Q: What surface of the target does this minibinder cover?

A: A mostly helical patch of a XAC0095 family protein from Dyella flava, where hydrophobic side chains are bordered by acidic and polar ones. All structures and outcomes here are model predictions, so experiments might show something different.

Q: The target sequence is: MNQAKRAGLPGPGYLLTREGRRQLEMLRDQFYLMAEIAFVTTQSENDEPLQITRSLLGMCYENHARQLHEILDAIKPT

The 92-residue starting binder is: DAESELQKALRKIAKAVKKSKDSAIKRQWLKLAIVFLKAQAARSSSEAIKEFKEVKEEAKKLRKLAPDDEELQELLDRAEELADEAVEEKKQ

Backbone model:
């Protein structure tokens, strides 16, 4: 039913699979966790904030980019 | 999956830790969060397993720093369980 409706309509859109949506939600949640890290450390003025190394930050952004790349590769034109 | 649920648990723990005036609790939570980020960014299953095992150990240390905080105790118990589950998922 739904497959036939999509096949009958040339659409300027894209389809995201259920697995792709799950991967995107995980990526969003990793950004939320990084935000929580930043918010917690800004309240400890008497202690030097523990540093997130540039290497760890680079690893995180690279991992985010890889996940996003996989999600984009899985998206199909309608 | 266990990794996604662990991430959610860590976000709840962050909110609970934010209420604390104890800088040792905040520093230990940051160590826990950093090890979790390393686990997520791991390039191999064996490295991810190592890092998720360390997530469990850092959660135990945080739990010991706040023995009277029932909310944090429950969240950290859950995080330790999820870390074990994440290890098992990576072995498959």
């Amino acid at each position: 039913m739904n497959q036939a409706k999509r096949a009958g309509l040339p659409g300027p859109g894209y389809l995201l699979t259920r697995e792709g949506r799950r991967q995107l939600e995980m990526l969003r949640d990793q950004f939320y966790l990084m935000a929580e890290i930043a918010f917690v450390t800004t309240q400890s003025e008497n202690d030097e904030p523990l540093q997130i190394t540039r290497s760890l930050l680079g690893m995180c952004y690279e991992n985010h980019a890889r996940q996003l790349h996989e999600i984009l590769d899985a998206i199909k034109p309608t | 999956d266990a990794e996604s649920e662990l991430q959610k648990a860590l976000r709840k723990i962050a909110k609970a830790v934010k209420k604390s005036k104890d800088s040792a609790i905040k520093r230990q939570w940051l160590k826990l969060a950093i090890v979790f980020l390393k686990a997520q960014a791991a390039r191999s299953s064996s490295e991810a397993i190592k890092e998720f095992k360390e997530v469990k150990e850092e959660a135990k240390k945080l739990r010991k720093l706040a023995p009277d905080d029932e909310e944090l105790q429950e969240l950290l118990d859950r995080a330790e369980e999820l870390a074990d589950e994440a290890v098992e998922e990576k072995k498959q």

The first trial changes binder alanine 41 to valine, in helix 2 against target Met59. Would the binder lose grip?

A: No, its predicted grip tightens. Val41 keeps Met59 and also reaches target Cys60 and Asn63, probably filling space that alanine leaves empty. This variant becomes the baseline, the best design so far and the one on which further substitutions are made.

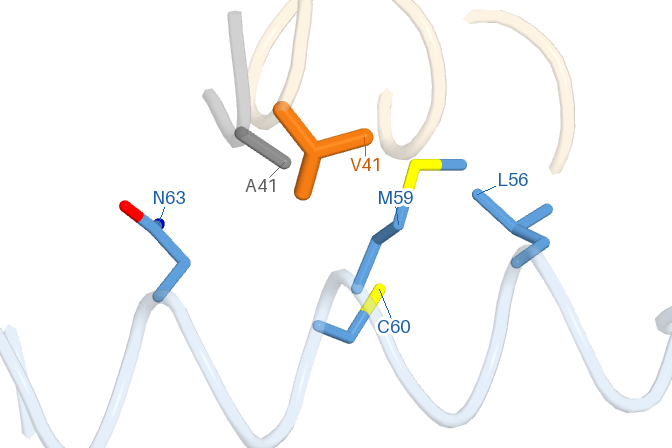
Alanine 41 to valine, with the old side chain gray, the new one orange, and target Leu56, Met59, Cys60 and Asn63 blue. The close-ups each come from a single predicted structure, whose polar contacts are dashed; a bond that most other predictions lack is treated as absent in the text.

Q: Binder Lys18, in helix 1, forms a salt bridge with target Glu36. Where does lysine 18 to serine land relative to the baseline?

A: On par in the predictions, so it is not kept. Serine makes no lasting contact, which suggests that this bridge contributes little.

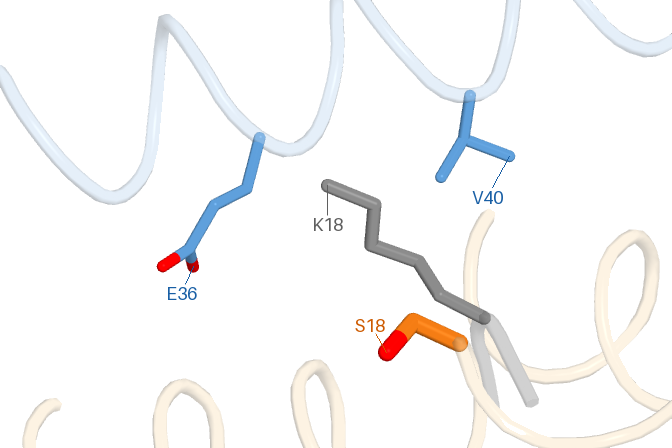
Lysine 18 to serine, with target Glu36 and Val40.

Q: What does glutamate 51 to tyrosine do to affinity? This helix 3 residue has no stable contact with the target.

A: Predicted affinity is about the same, and the baseline stands. Tyrosine does not engage the target either.

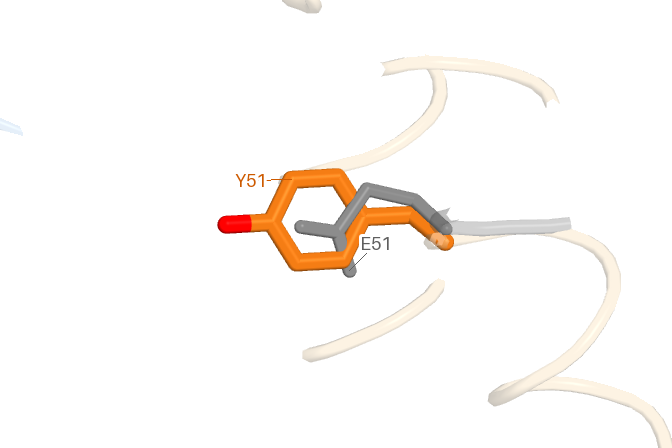
Glutamate 51 to tyrosine, with no target residue near enough to draw.

Q: Binder Gln7, in helix 1, hydrogen-bonds to the backbone of target Met26 and touches Asp29, Gln30 and Leu33. Would glutamine 7 to glutamate loosen the grip?

A: No, the modelled grip holds about level, and glutamine stays. Glu7 loses the hydrogen bond and puts a negative charge near target Asp29, but still touches Asp29 and Leu33. The bond appears dispensable.

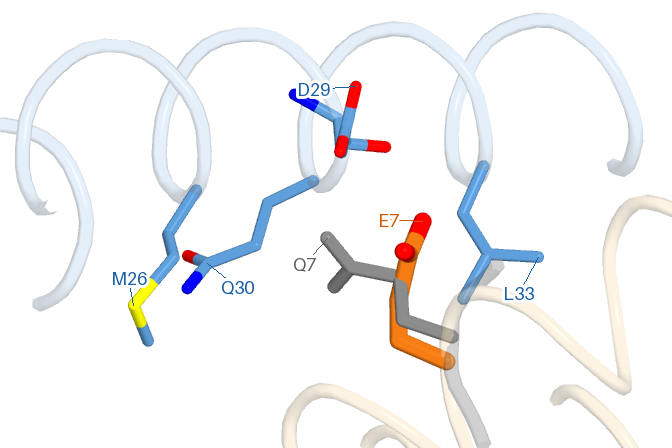
Glutamine 7 to glutamate, with target Met26, Asp29, Gln30 and Leu33.

Q: Binder Leu37, in helix 2, rests against target Ile37, Leu56 and Cys60. Where does leucine 37 to glycine land?

A: Far below the baseline in the predictions, with no reliable placement on the target. Glycine removes the hydrophobic side chain and tends to destabilize helices, and either could be responsible.

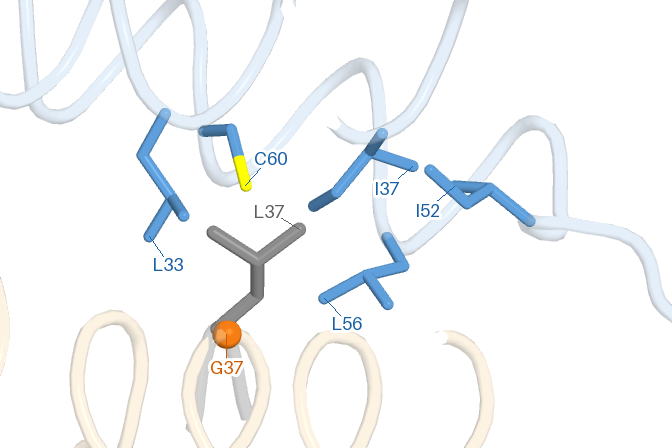
Leucine 37 to glycine, overlaid on the earlier design's pose, with target Ile37, Leu56 and Cys60.

Q: What do arginine 11 to glutamate and arginine 27 to tyrosine do together? Binder Arg11, in helix 1, pairs with target Asp29 and touches Tyr32 and Leu33. Binder Arg27, in helix 2, pairs with target Asp47, hydrogen-bonds to the Glu48 backbone and touches Leu50.

A: They reduce predicted affinity. Glu11 only grazes its neighbors, while Tyr27 lies against the same target loop without the salt bridge or hydrogen bond. Losing positive charge beside acidic residues is a plausible cause, though neither substitution can be singled out.

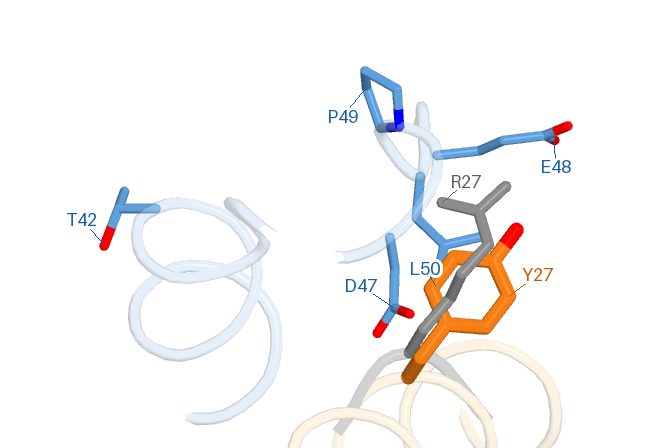
Arginine 27 to tyrosine, with target Asp47, Glu48 and Leu50.

Q: Binder Trp29, in helix 2, covers target Leu33, Glu36, Ile37 and Val40. Would tryptophan 29 to phenylalanine cost grip if combined with leucine 37 to isoleucine, at the site facing target Ile37, Leu56 and Cys60?

A: No, the computed grip is much the same, and neither is kept. Phe29 retains target Ile37 and Val40, while the new isoleucine touches Met34 instead of leucine's partners. Binder Arg11 gains a salt bridge to target Glu36 as binder Lys18 loses its own. Similar hydrophobic side chains seem tolerated, at least as a pair.

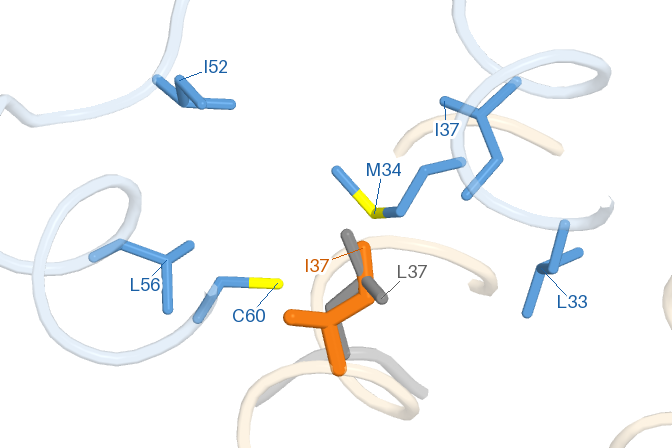
Leucine 37 to isoleucine, with target Met34, Ile37, Leu56 and Cys60.

Q: Where does leucine 37 to tryptophan land, at that same hydrophobic site?

A: Below the baseline, as modelled. Tryptophan keeps leucine's partners and adds target Met34 and Ile52, so the contacts alone do not explain the drop. The ring may be too bulky to sit comfortably.

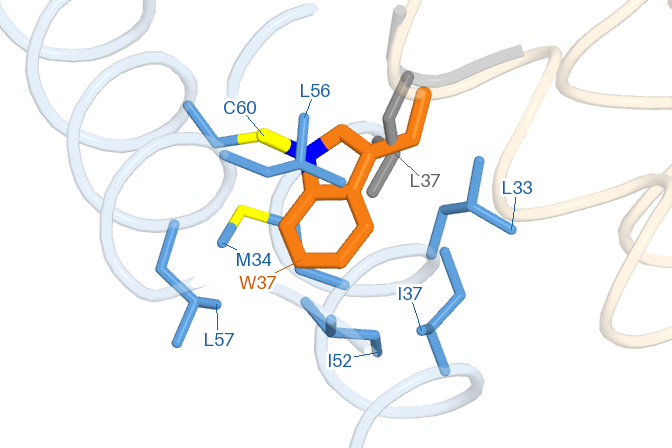
Leucine 37 to tryptophan, with target Met34, Ile37, Ile52, Leu56 and Cys60.

Q: Binder Lys31, in helix 2, leans on target Leu50. What does lysine 31 to tryptophan do to affinity?

A: It lowers the expected affinity. Trp31 finds no steady partner, and binder Leu30 loses touch with target Val40, so the large ring may disturb the neighboring fit.

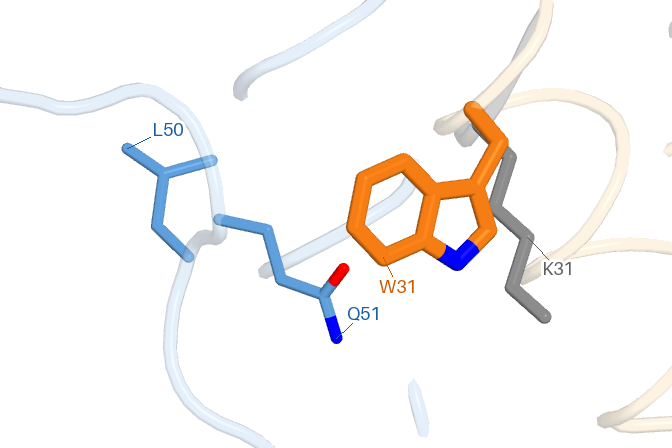
Lysine 31 to tryptophan, with target Leu50 and Gln51.

Q: Would arginine 27 to phenylalanine with valine 41 to asparagine loosen the grip? The arginine holds target Asp47, Glu48 and Leu50, and the valine meets Met59, Cys60 and Asn63.

A: Yes, the predicted grip loosens sharply, and no dependable bound arrangement emerges. Removing a salt bridge and making a hydrophobic contact polar could both hurt, but their shares cannot be separated.

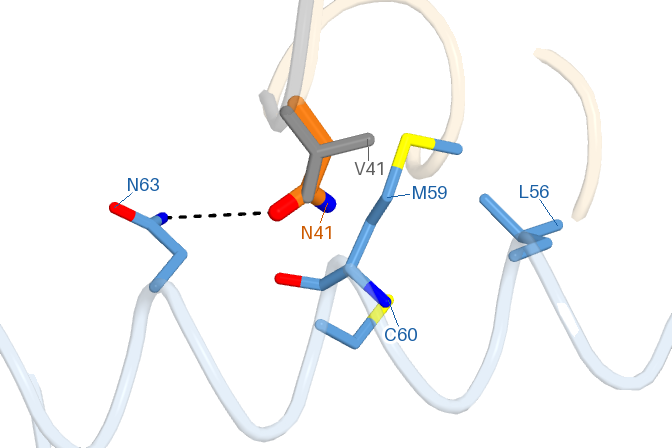
Valine 41 to asparagine, with target Leu56, Met59, Cys60 and Asn63.

Q: Binder Ser4, in helix 1, touches target Met26. Where does serine 4 to valine land?

A: About level with the baseline in the predictions, so serine remains. Valine touches the same methionine and reaches nothing new.

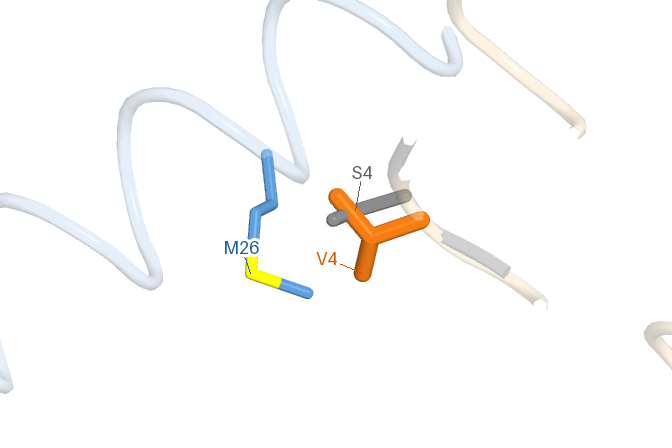
Serine 4 to valine, with target Met26.

Q: What does glutamine 7 to leucine do, given glutamine's hydrogen bond to target Met26 and its contacts with Asp29, Gln30 and Leu33?

A: It raises predicted affinity, and Leu7 joins Val41 in the baseline. Leucine gives up the hydrogen bond but nestles against the same residues. Since glutamate brings no gain here, the benefit probably comes from a better nonpolar fit.

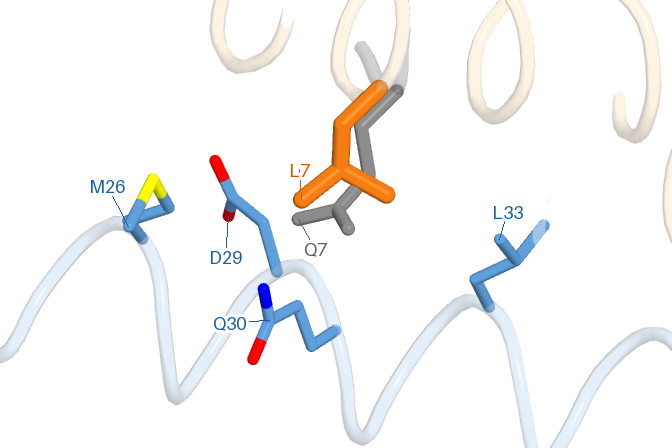
Glutamine 7 to leucine, with target Met26, Asp29, Gln30 and Leu33.

Q: In helix 2, binder Ala33 touches target Ile37, and binder Leu37 now meets target Met34, Ile37, Leu56 and Cys60. Would alanine 33 to valine with leucine 37 to valine cost grip?

A: Yes, the modelled grip weakens. Val33 adds target Leu33, while Val37 loses target Ile37. Crowding at the first site or shorter reach at the second could account for it.

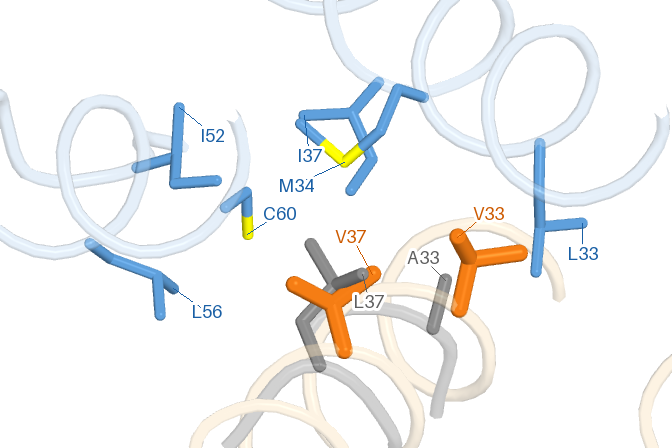
Leucine 37 to valine and alanine 33 to valine, with target Leu33, Met34, Ile37, Leu56 and Cys60.

Q: Binder Leu30, in helix 2, sits against target Ile37, Val40 and Leu50. Where does leucine 30 to lysine land?

A: On par, as computed, so the baseline is unchanged. Lysine trades those contacts for a hydrogen bond to the backbone of target Val40, and the effects may roughly cancel.

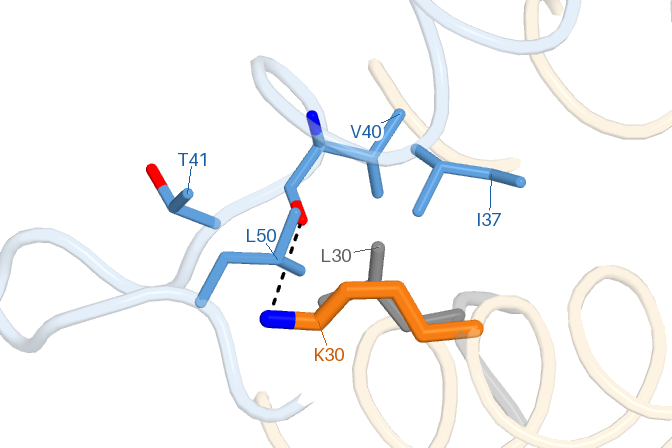
Leucine 30 to lysine, with target Ile37, Val40, Thr41 and Leu50.

Q: What does alanine 33 to isoleucine do on its own, where the alanine touches target Ile37?

A: It reduces predicted affinity. Isoleucine also reaches target Leu33 and Glu36, but binder Trp29 stops resting on Glu36 and Ile37, although it gains a hydrogen bond to Glu36. Extra bulk here seems to displace a neighbor.

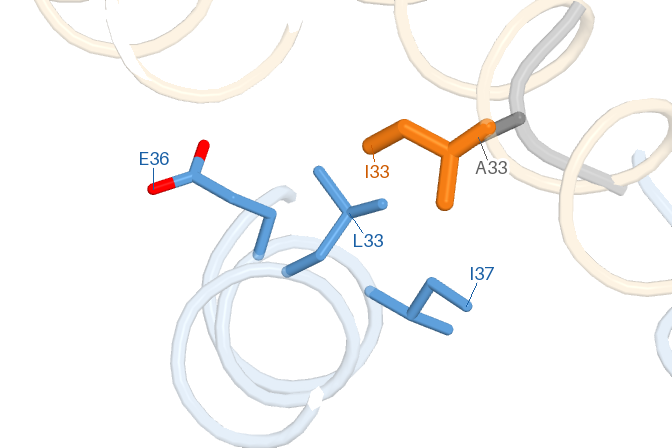
Alanine 33 to isoleucine, with target Leu33, Glu36 and Ile37.

Q: Would tryptophan 29 to tyrosine loosen the grip, given that the tryptophan spans target Leu33, Glu36, Ile37 and Val40?

A: No, the predicted grip stays about the same, and tryptophan is retained. Tyrosine keeps only Val40, but binder Arg11 gains contact with target Leu33 and a salt bridge to Glu36, which may compensate.

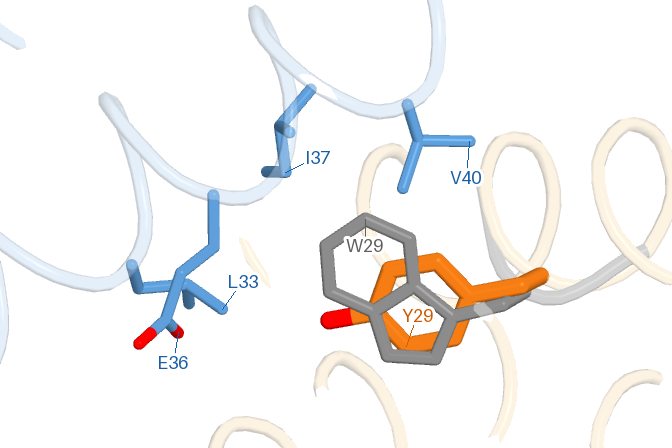
Tryptophan 29 to tyrosine, with target Leu33, Glu36, Ile37 and Val40.

Q: Where does leucine 30 to glutamine with lysine 31 to arginine land? Both old residues touch target Leu50, and the leucine also meets Ile37 and Val40.

A: Above the baseline in the predictions, so both are kept. Binder Gln30 hydrogen-bonds to the backbone of target Ile37 while still touching Val40 and Leu50, and Arg31 has no lasting contact. Binder Arg11 and Arg27 gain salt bridges to target Glu36 and Glu48, respectively. These polar links may explain the gain, but neither substitution is tested alone.

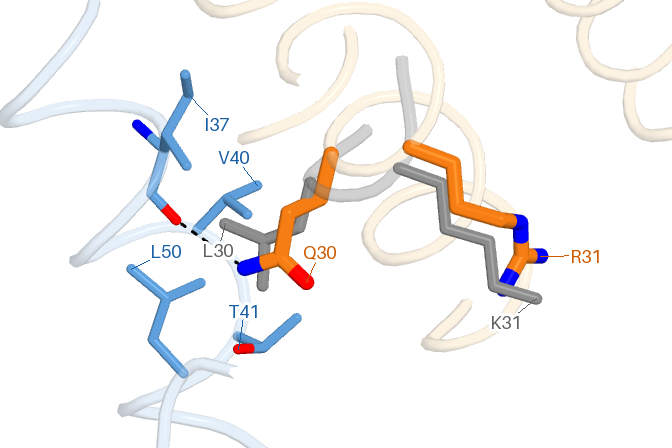
Leucine 30 to glutamine and lysine 31 to arginine, with target Ile37, Val40, Thr41 and Leu50.

Q: Which design is best overall?

A: The one carrying Leu7, Gln30, Arg31 and Val41. It is predicted to bind far better than the start, with a confidently modelled interface.

Its sequence is: DAESELLKALRKIAKAVKKSKDSAIKRQWQRLAIVFLKAQVARSSSEAIKEFKEVKEEAKKLRKLAPDDEELQELLDRAEELADEAVEEKKQ

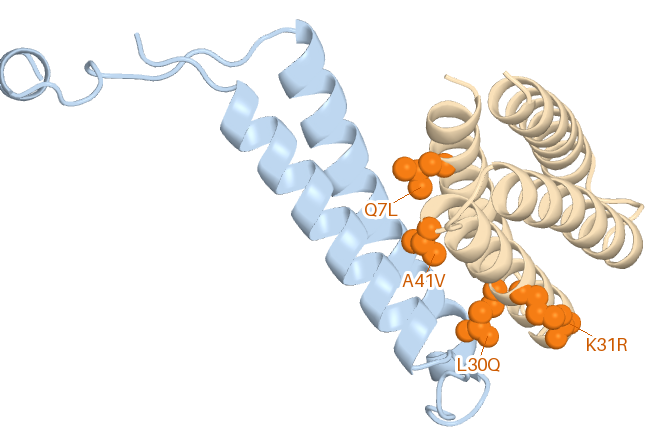
The final complex, with the target pale blue, the binder pale orange and the substituted side chains as orange spheres.

Q: What does this target want from a binder?

A: The predictions favor a hydrophobic face on helix 2 with well-matched sizes: leucine at binder position 37 against target Met34, Ile37 and Cys60, valine at 41 against Met59, Cys60 and Asn63, and a small alanine at 33. Binder position 29 accepts different aromatic rings, and helix 1 does best with leucine at 7.

Around that core, they favor keeping binder Arg11 near target Asp29 and Glu36, and binder Arg27 near the acidic loop, along with the binder's Gln30 and Arg31, though this evidence comes from paired substitutions. They disfavor glycine or tryptophan at binder position 37, isoleucine at 33 and tryptophan at 31, as well as the combinations that remove Arg27 while making position 11 acidic or 41 polar. Touching more of the target does not by itself improve predicted binding.